# Shaping a nanobody against a cyanobacterial HEAT repeat protein

The target is a HEAT repeat domain-containing protein from Cyanophyceae, possibly a single domain of it. The site is mostly helical, with many acidic side chains, a few basic ones and some exposed hydrophobic surface.

Target sequence: MLSKTIEKYLKLFKDSSTPTESSRLLKEMKKELEISPPSVSEVIQELEKYASNPDYPVASLVMMAAWSNLSKDYTPILCQILNDESNNGLHESVIELLDGLRDERAIPALSKALTYRWSYDEWLNVPRKSLLALAEIGTPEAKKIIESAAQSPEELISEDANLILENW

Starting nanobody (VHH, 114 residues): QVQLVESGGGLVQAEGSLRLSCLVSGDISSLASMGWYRQAPGKQREFVARILGNKYIKYADSVRGRFTISKDNSKKTLYLQMGSLQPEDTAVYYCRLDQYGAYWGQGTQVTVSS

Co-folded model of the target and the binder:
Amino acid sequence: MLSKTIEKYLKLFKDSSTPTESSRLLKEMKKELEISPPSVSEVIQELEKYASNPDYPVASLVMMAAWSNLSKDYTPILCQILNDESNNGLHESVIELLDGLRDERAIPALSKALTYRWSYDEWLNVPRKSLLALAEIGTPEAKKIIESAAQSPEELISEDANLILENW
Amino acid sequence: QVQLVESGGGLVQAEGSLRLSCLVSGDISSLASMGWYRQAPGKQREFVARILGNKYIKYADSVRGRFTISKDNSKKTLYLQMGSLQPEDTAVYYCRLDQYGAYWGQGTQVTVSS
């Protein structure tokens, strides 16, 4: 049951004192989820729980569980989290999942994320990862959005957008 | 926190080859941008090659056709295969990674003698 697995590993992470122990715990949890993957409905329930009130340690464990059983059924809740600017600490992980799903329903949320400039995101990884996720969706609509990003005055964004377009 | 360690530099004759490696201390995101830059004495650091995600590759014009960038996610390593080396390629070569922040390695010296 996913909620019990999350509770177990959250306690273990709270007791962890080193980056090495945290890395070992992540590997152990990944193996447990591979042996006993959660259902799609369990993942959605956990994502919904943290969409409006993020507890970032818990949210990152839920994202790992989503990777263990990918489903396009996650797209609506992932887009809700991405559209919520107060949940911005989750945005990079959500974009990575949306990239893996390649669901064109994510295009509006990914397009909005190109405009995000979070203070912690000095190197613009949120908008730059959104470009890559749009490229993986690969529709004409996604291409038009990337073409607009290629005109950005922000070199980090325009250089990545142009590189993607050169290899379309 | 991610650390980058370059290796594989050294002294080589003109027209020779070297392979640079950049070991990453943590997992590499499938959406990471990684690349190689170089700085010759008295010059500004310049772009050499980069790979965005797993498939979008760009080279500086000066190295196109001679250098090949690649990565091996299972070994957490970025590579630069350098062929047809010329004295003008002499520089300190730096690895860069953009993922959850931006990271640089300490550099590895490449010296090409004529």

All structures and binding outcomes here are computer predictions, not measurements. Numbering is sequential along each chain and follows no antibody scheme. Mutations are always in the binder, and each mutant is compared with the working design, the best so far.

## The CDR2 flank and CDR3

The first mutant is K58L+D98L. K58 rests against target L163, while D98 forms a salt bridge with target R128. The predicted effect is strongly negative, and no reliable pose emerges. Losing the charge pair may matter, but the two mutations cannot be judged separately.

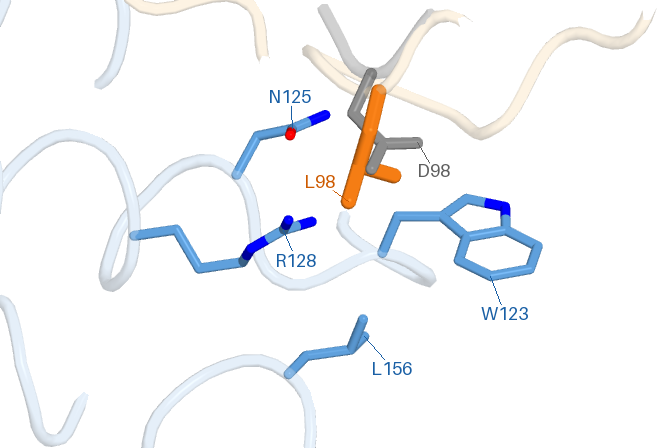
D98L overlaid on the earlier pose near target W123, N125 and R128, with the old side chain gray, the new one orange and target residues blue. Only one of the repeated predictions is pictured each time, with dashes for its possible hydrogen bonds; the description keeps to bonds found in a majority of the models.

A102V enlarges a CDR3 alanine that lies against W123, in a target loop. The mutant is a far poorer predicted binder. It cannot be placed with confidence, so I can only suspect that a branched side chain is too bulky here.

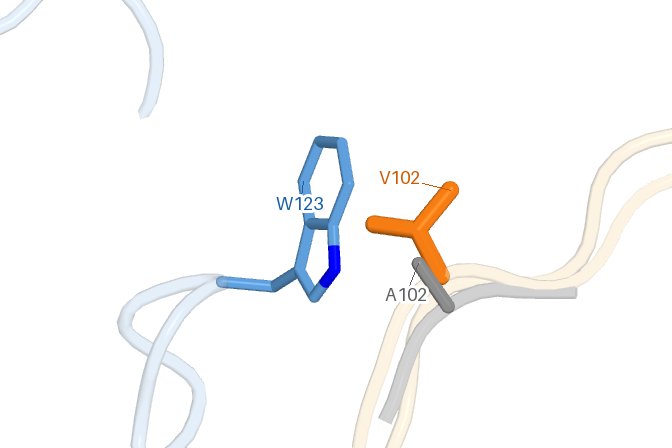
A102V overlaid on the earlier pose, beside target W123.

## CDR1 beside an acidic helix

S30R replaces a serine that only grazes target D99. This is expected to enhance affinity, and R30 enters the working design. The arginine makes a salt bridge with D99 and a hydrogen bond to the backbone of target E96. Its reach and charge probably outweigh the packing lost between binder R96 and target W123, and between binder Y100 and E96.

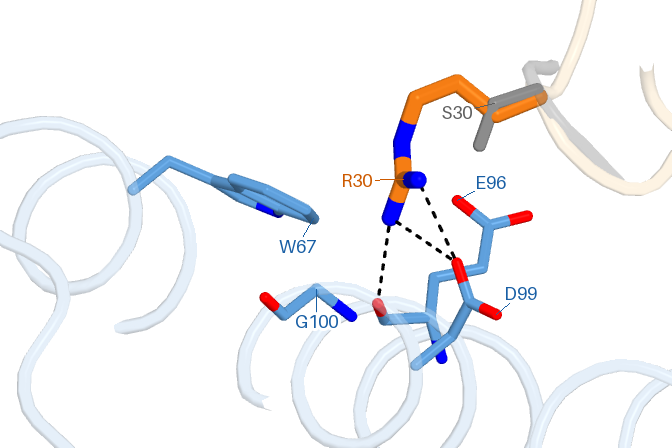
S30R with target W67, E96, D99 and G100.

## CDR2 and neighboring position 33

G53S adds a side chain to a CDR2 position with no persistent target contact. The calculation strongly disfavors it and finds no convincing pose. Contacts do not explain this; perhaps the loop needs the backbone freedom of glycine.

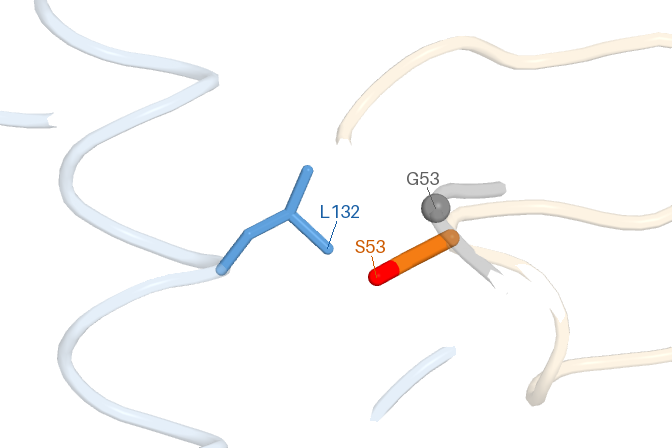
G53S near target L132.

I57D puts a carboxylate where isoleucine brushes target L163 and N167. Affinity is expected to fall sharply. The D57 backbone hydrogen-bonds to N167, but binder D98 loses its salt bridge with target R128. That distant loss suggests the interface shifts to accommodate the new charge.

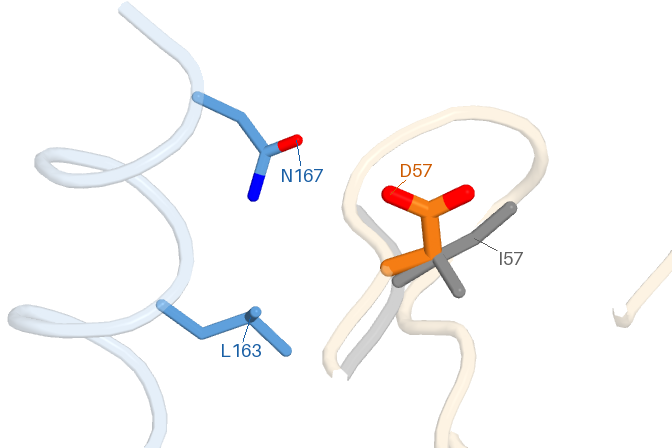
I57D beside target L163 and N167.

R50I removes an arginine that pairs with target D160 but also sits near the like charge of target R128. The predicted effect is large and negative. Without a dependable pose, the lost salt bridge and the shape of isoleucine are both possible causes.

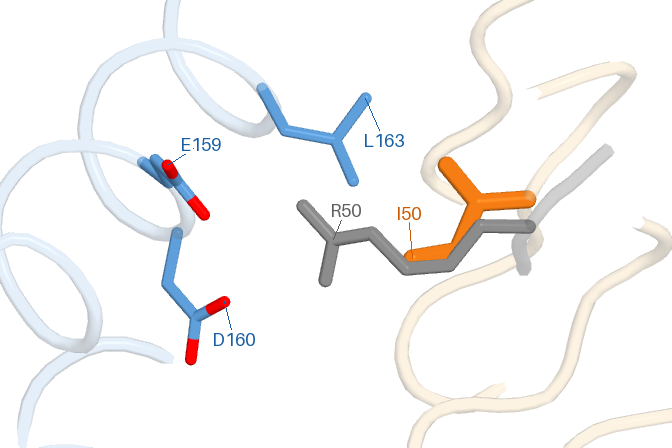
R50I with target E159, D160 and L163.

S33K+R50L replaces the same arginine along with a CDR1 serine that makes only glancing contact with target R128. The pair is favored by the calculation, and both mutations are kept. K33 forms salt bridges with target E159 and D160, though it lies near R128, and L50 settles against target L163. Binder I57 gains a backbone hydrogen bond to target N167, and binder Y100 engages target E92 and N125, while binder A102 slips off target W123. Lysine may be standing in for the arginine, or leucine may fit better than isoleucine; neither mutation is tested alone.

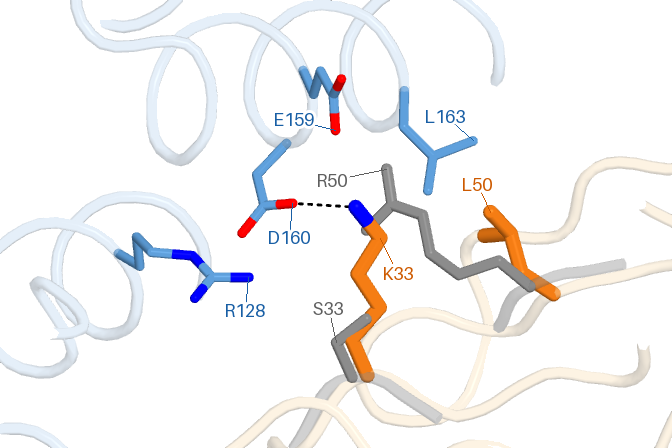
S33K+R50L with target R128, E159, D160 and L163.

K33M swaps that lysine, with its two acidic partners and its basic neighbor, for a neutral chain of similar length. The result is a better predicted binder, so M33 is carried forward. It lies against target N125 and R128, and binder K58 picks up the salt bridge to target E159. The new contacts of binder L50 and I57 disappear, and binder R30 now bonds to target E96 through its own backbone while approaching target R102. Packing against R128 without repelling it is the likely benefit. Evidently neither position 33 nor 50 has to be positively charged.

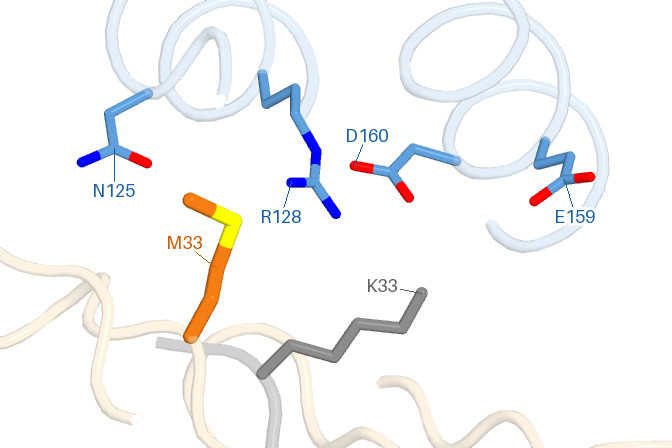
K33M among target N125, R128, E159 and D160.

## Leucine and tyrosines on the helical face

L31N+Y100G alters two packing residues. L31 touches target E96, D99, K129 and L132, while Y100 lies over target E92 and S93 and bonds to E92 through its backbone. The combination is expected to reduce affinity greatly. N31 keeps only E96 and D99, G100 offers only backbone hydrogen bonds, and binder R30 loses its salt bridge. Contacts gained elsewhere apparently cannot replace the missing nonpolar surface, although the blame cannot be divided.

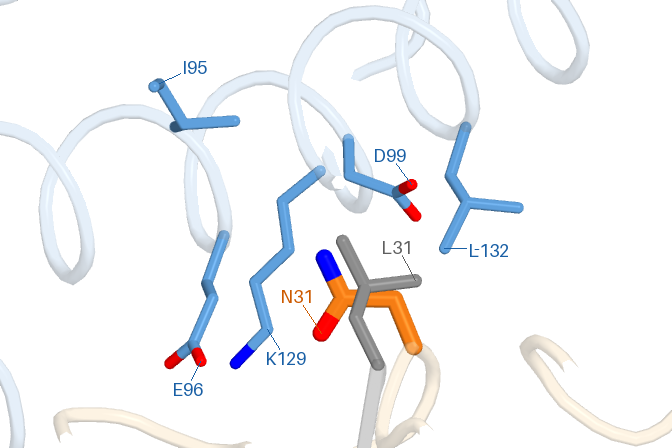
L31N with target I95, E96, D99, K129 and L132.

Y56G removes the CDR2 ring that covers target L132, L163, I164 and N167. This is heavily disfavored by the calculation. Glycine scarcely reaches L163 and N167, and although binder K55 moves against L132, much of the hydrophobic patch is presumably left uncovered.

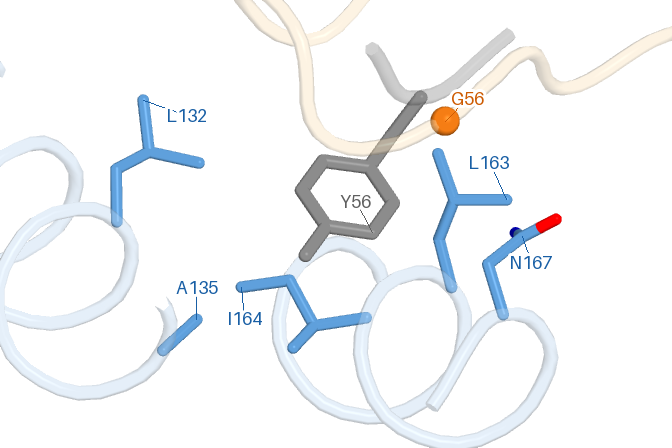
Y56G with target L132, L163, I164 and N167.

Y100K puts a lysine in place of the ring lying on target E92 and S93. It gives a much poorer predicted binder. K100 retains the contacts with E92 and hydrogen-bonds to S93, while binder R30 loses its backbone bond to target E96. These modest changes hardly explain so large a drop, but the ring's broad surface may be worth more than a complementary charge.

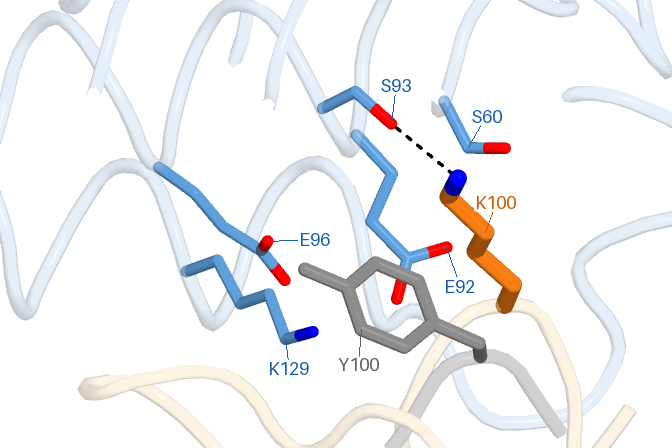
Y100K near target E92, S93, E96 and K129.

L31M+Y56F changes the leucine spanning target E96, D99, K129 and L132 and the tyrosine on the hydrophobic patch. The predicted effect is negative, though less severe. Both new residues keep their partners, but binder R30 loses its bond to E96 and binder Y100 leaves target S93. Leucine's shape, the tyrosine hydroxyl or both may fine-tune the fit.

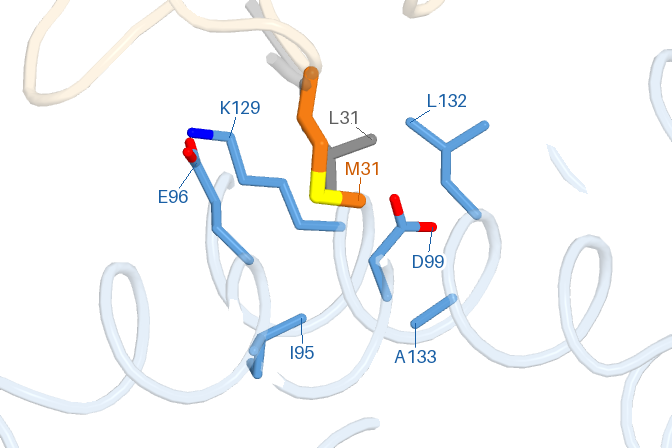
L31M with target E96, D99, K129 and L132.

## Around target E96 and W123

S29N+A102D alters a serine hydrogen-bonded to target E96 and the alanine that, in the working design, again touches target W123. A large reduction in affinity is expected, and no trustworthy pose is found. Aspartate, like valine, may be a poor fit beside the tryptophan, but N29 could also be responsible.

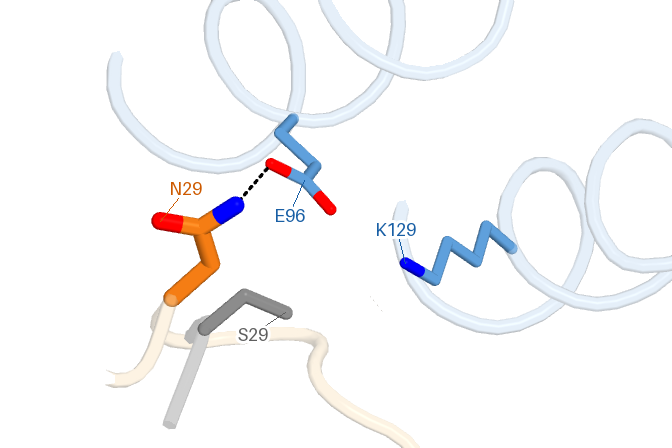
S29N near target E96 and K129.

S29Y+L31K replaces that serine and the leucine that reaches from target E96 to L132. The calculation strongly disfavors the pair, leaving the binding mode uncertain. Tyrosine might crowd a small polar site, and lysine would bring a like charge toward target K129.

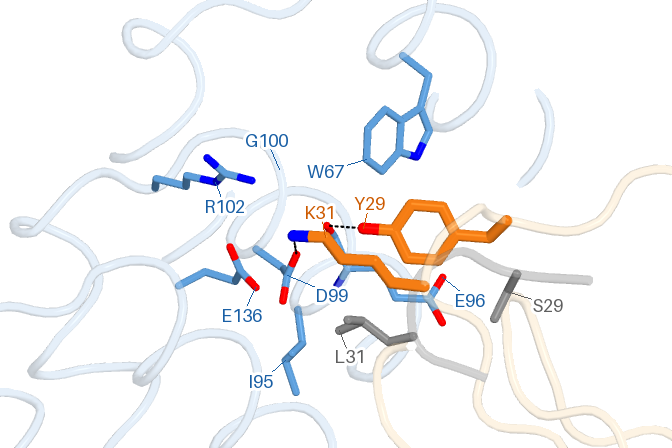
S29Y+L31K with target W67, I95, E96, D99 and R102.

R96K exchanges one basic residue for another where CDR3 leans on target W123. Predicted binding is essentially unchanged, and the working design keeps R96. Lysine touches W123 too, suggesting that either long side chain can supply this contact.

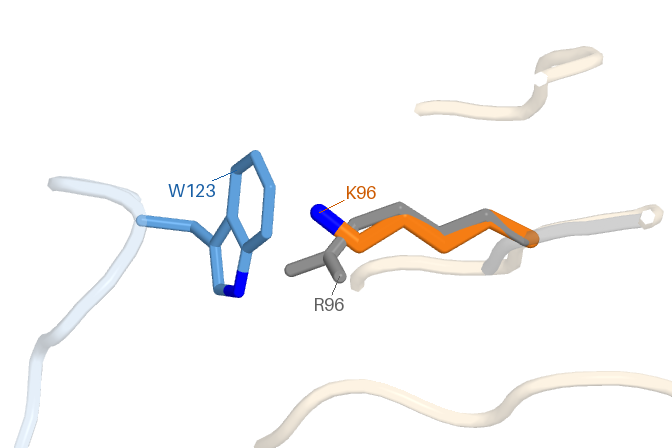
R96K beside target W123.

## The hydrophobic patch under CDR2

Y56N substitutes a small amide for the ring on target L132, L163, I164 and N167. The mutant is a far poorer predicted binder, with no well-defined pose. Together with the glycine and phenylalanine results, this suggests that the patch needs a large, preferably aromatic partner.

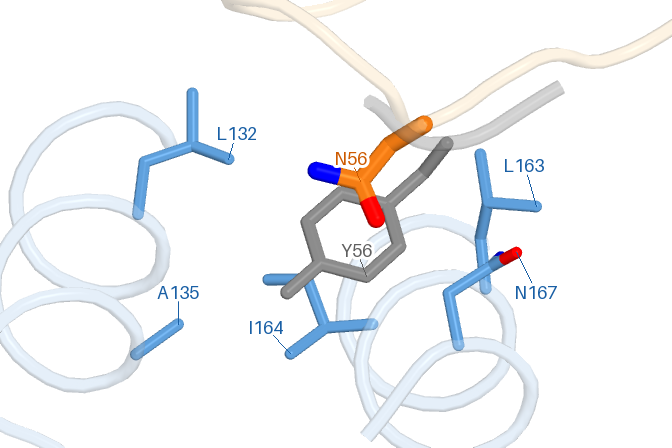
Y56N with target L132, L163, I164 and N167.

## The whole interface

The best design carries S30R+S33M+R50L. It is a far better predicted binder than the starting nanobody, with moderate confidence in the modelled interface.

Final sequence: QVQLVESGGGLVQAEGSLRLSCLVSGDISRLAMMGWYRQAPGKQREFVALILGNKYIKYADSVRGRFTISKDNSKKTLYLQMGSLQPEDTAVYYCRLDQYGAYWGQGTQVTVSS

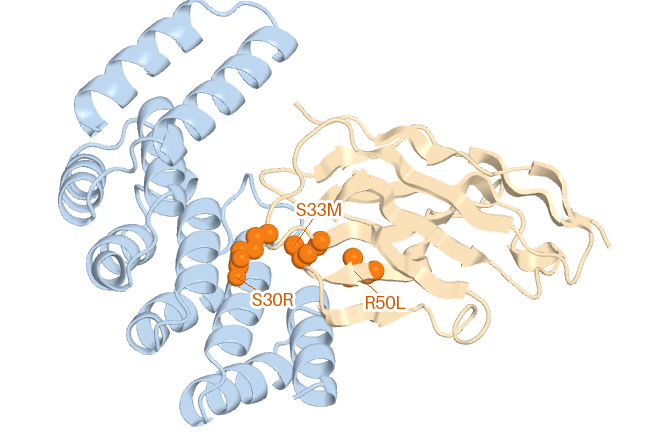
The final complex, with the target pale blue, the binder pale orange and side chains that differ from the start as orange spheres.

The predictions favor a binder that covers the target's nonpolar surface and pairs with the acids around it. Binder L31, L52 and Y56 gather around target L132, with leucine preferred at 31 and an aromatic ring at 56. Tyrosine is favored at 100, over target E92 and S93. Binder R30, K55 and K58 meet target D99, E136 and E159 respectively, and S29 hydrogen-bonds to target E96. Beside target R128, neutral methionine is favored over lysine at 33. Target W123 is contacted by binder R96, A102 and W104, where 96 accepts lysine but 102 seems best kept small.

The calculations argue against shrinking the tyrosines, making position 31 polar, replacing G53, putting an acid at 57 or introducing isoleucine alone at 50. Although the site is acidic, they favor positive charge only selectively, where it reaches a carboxylate without displacing good packing.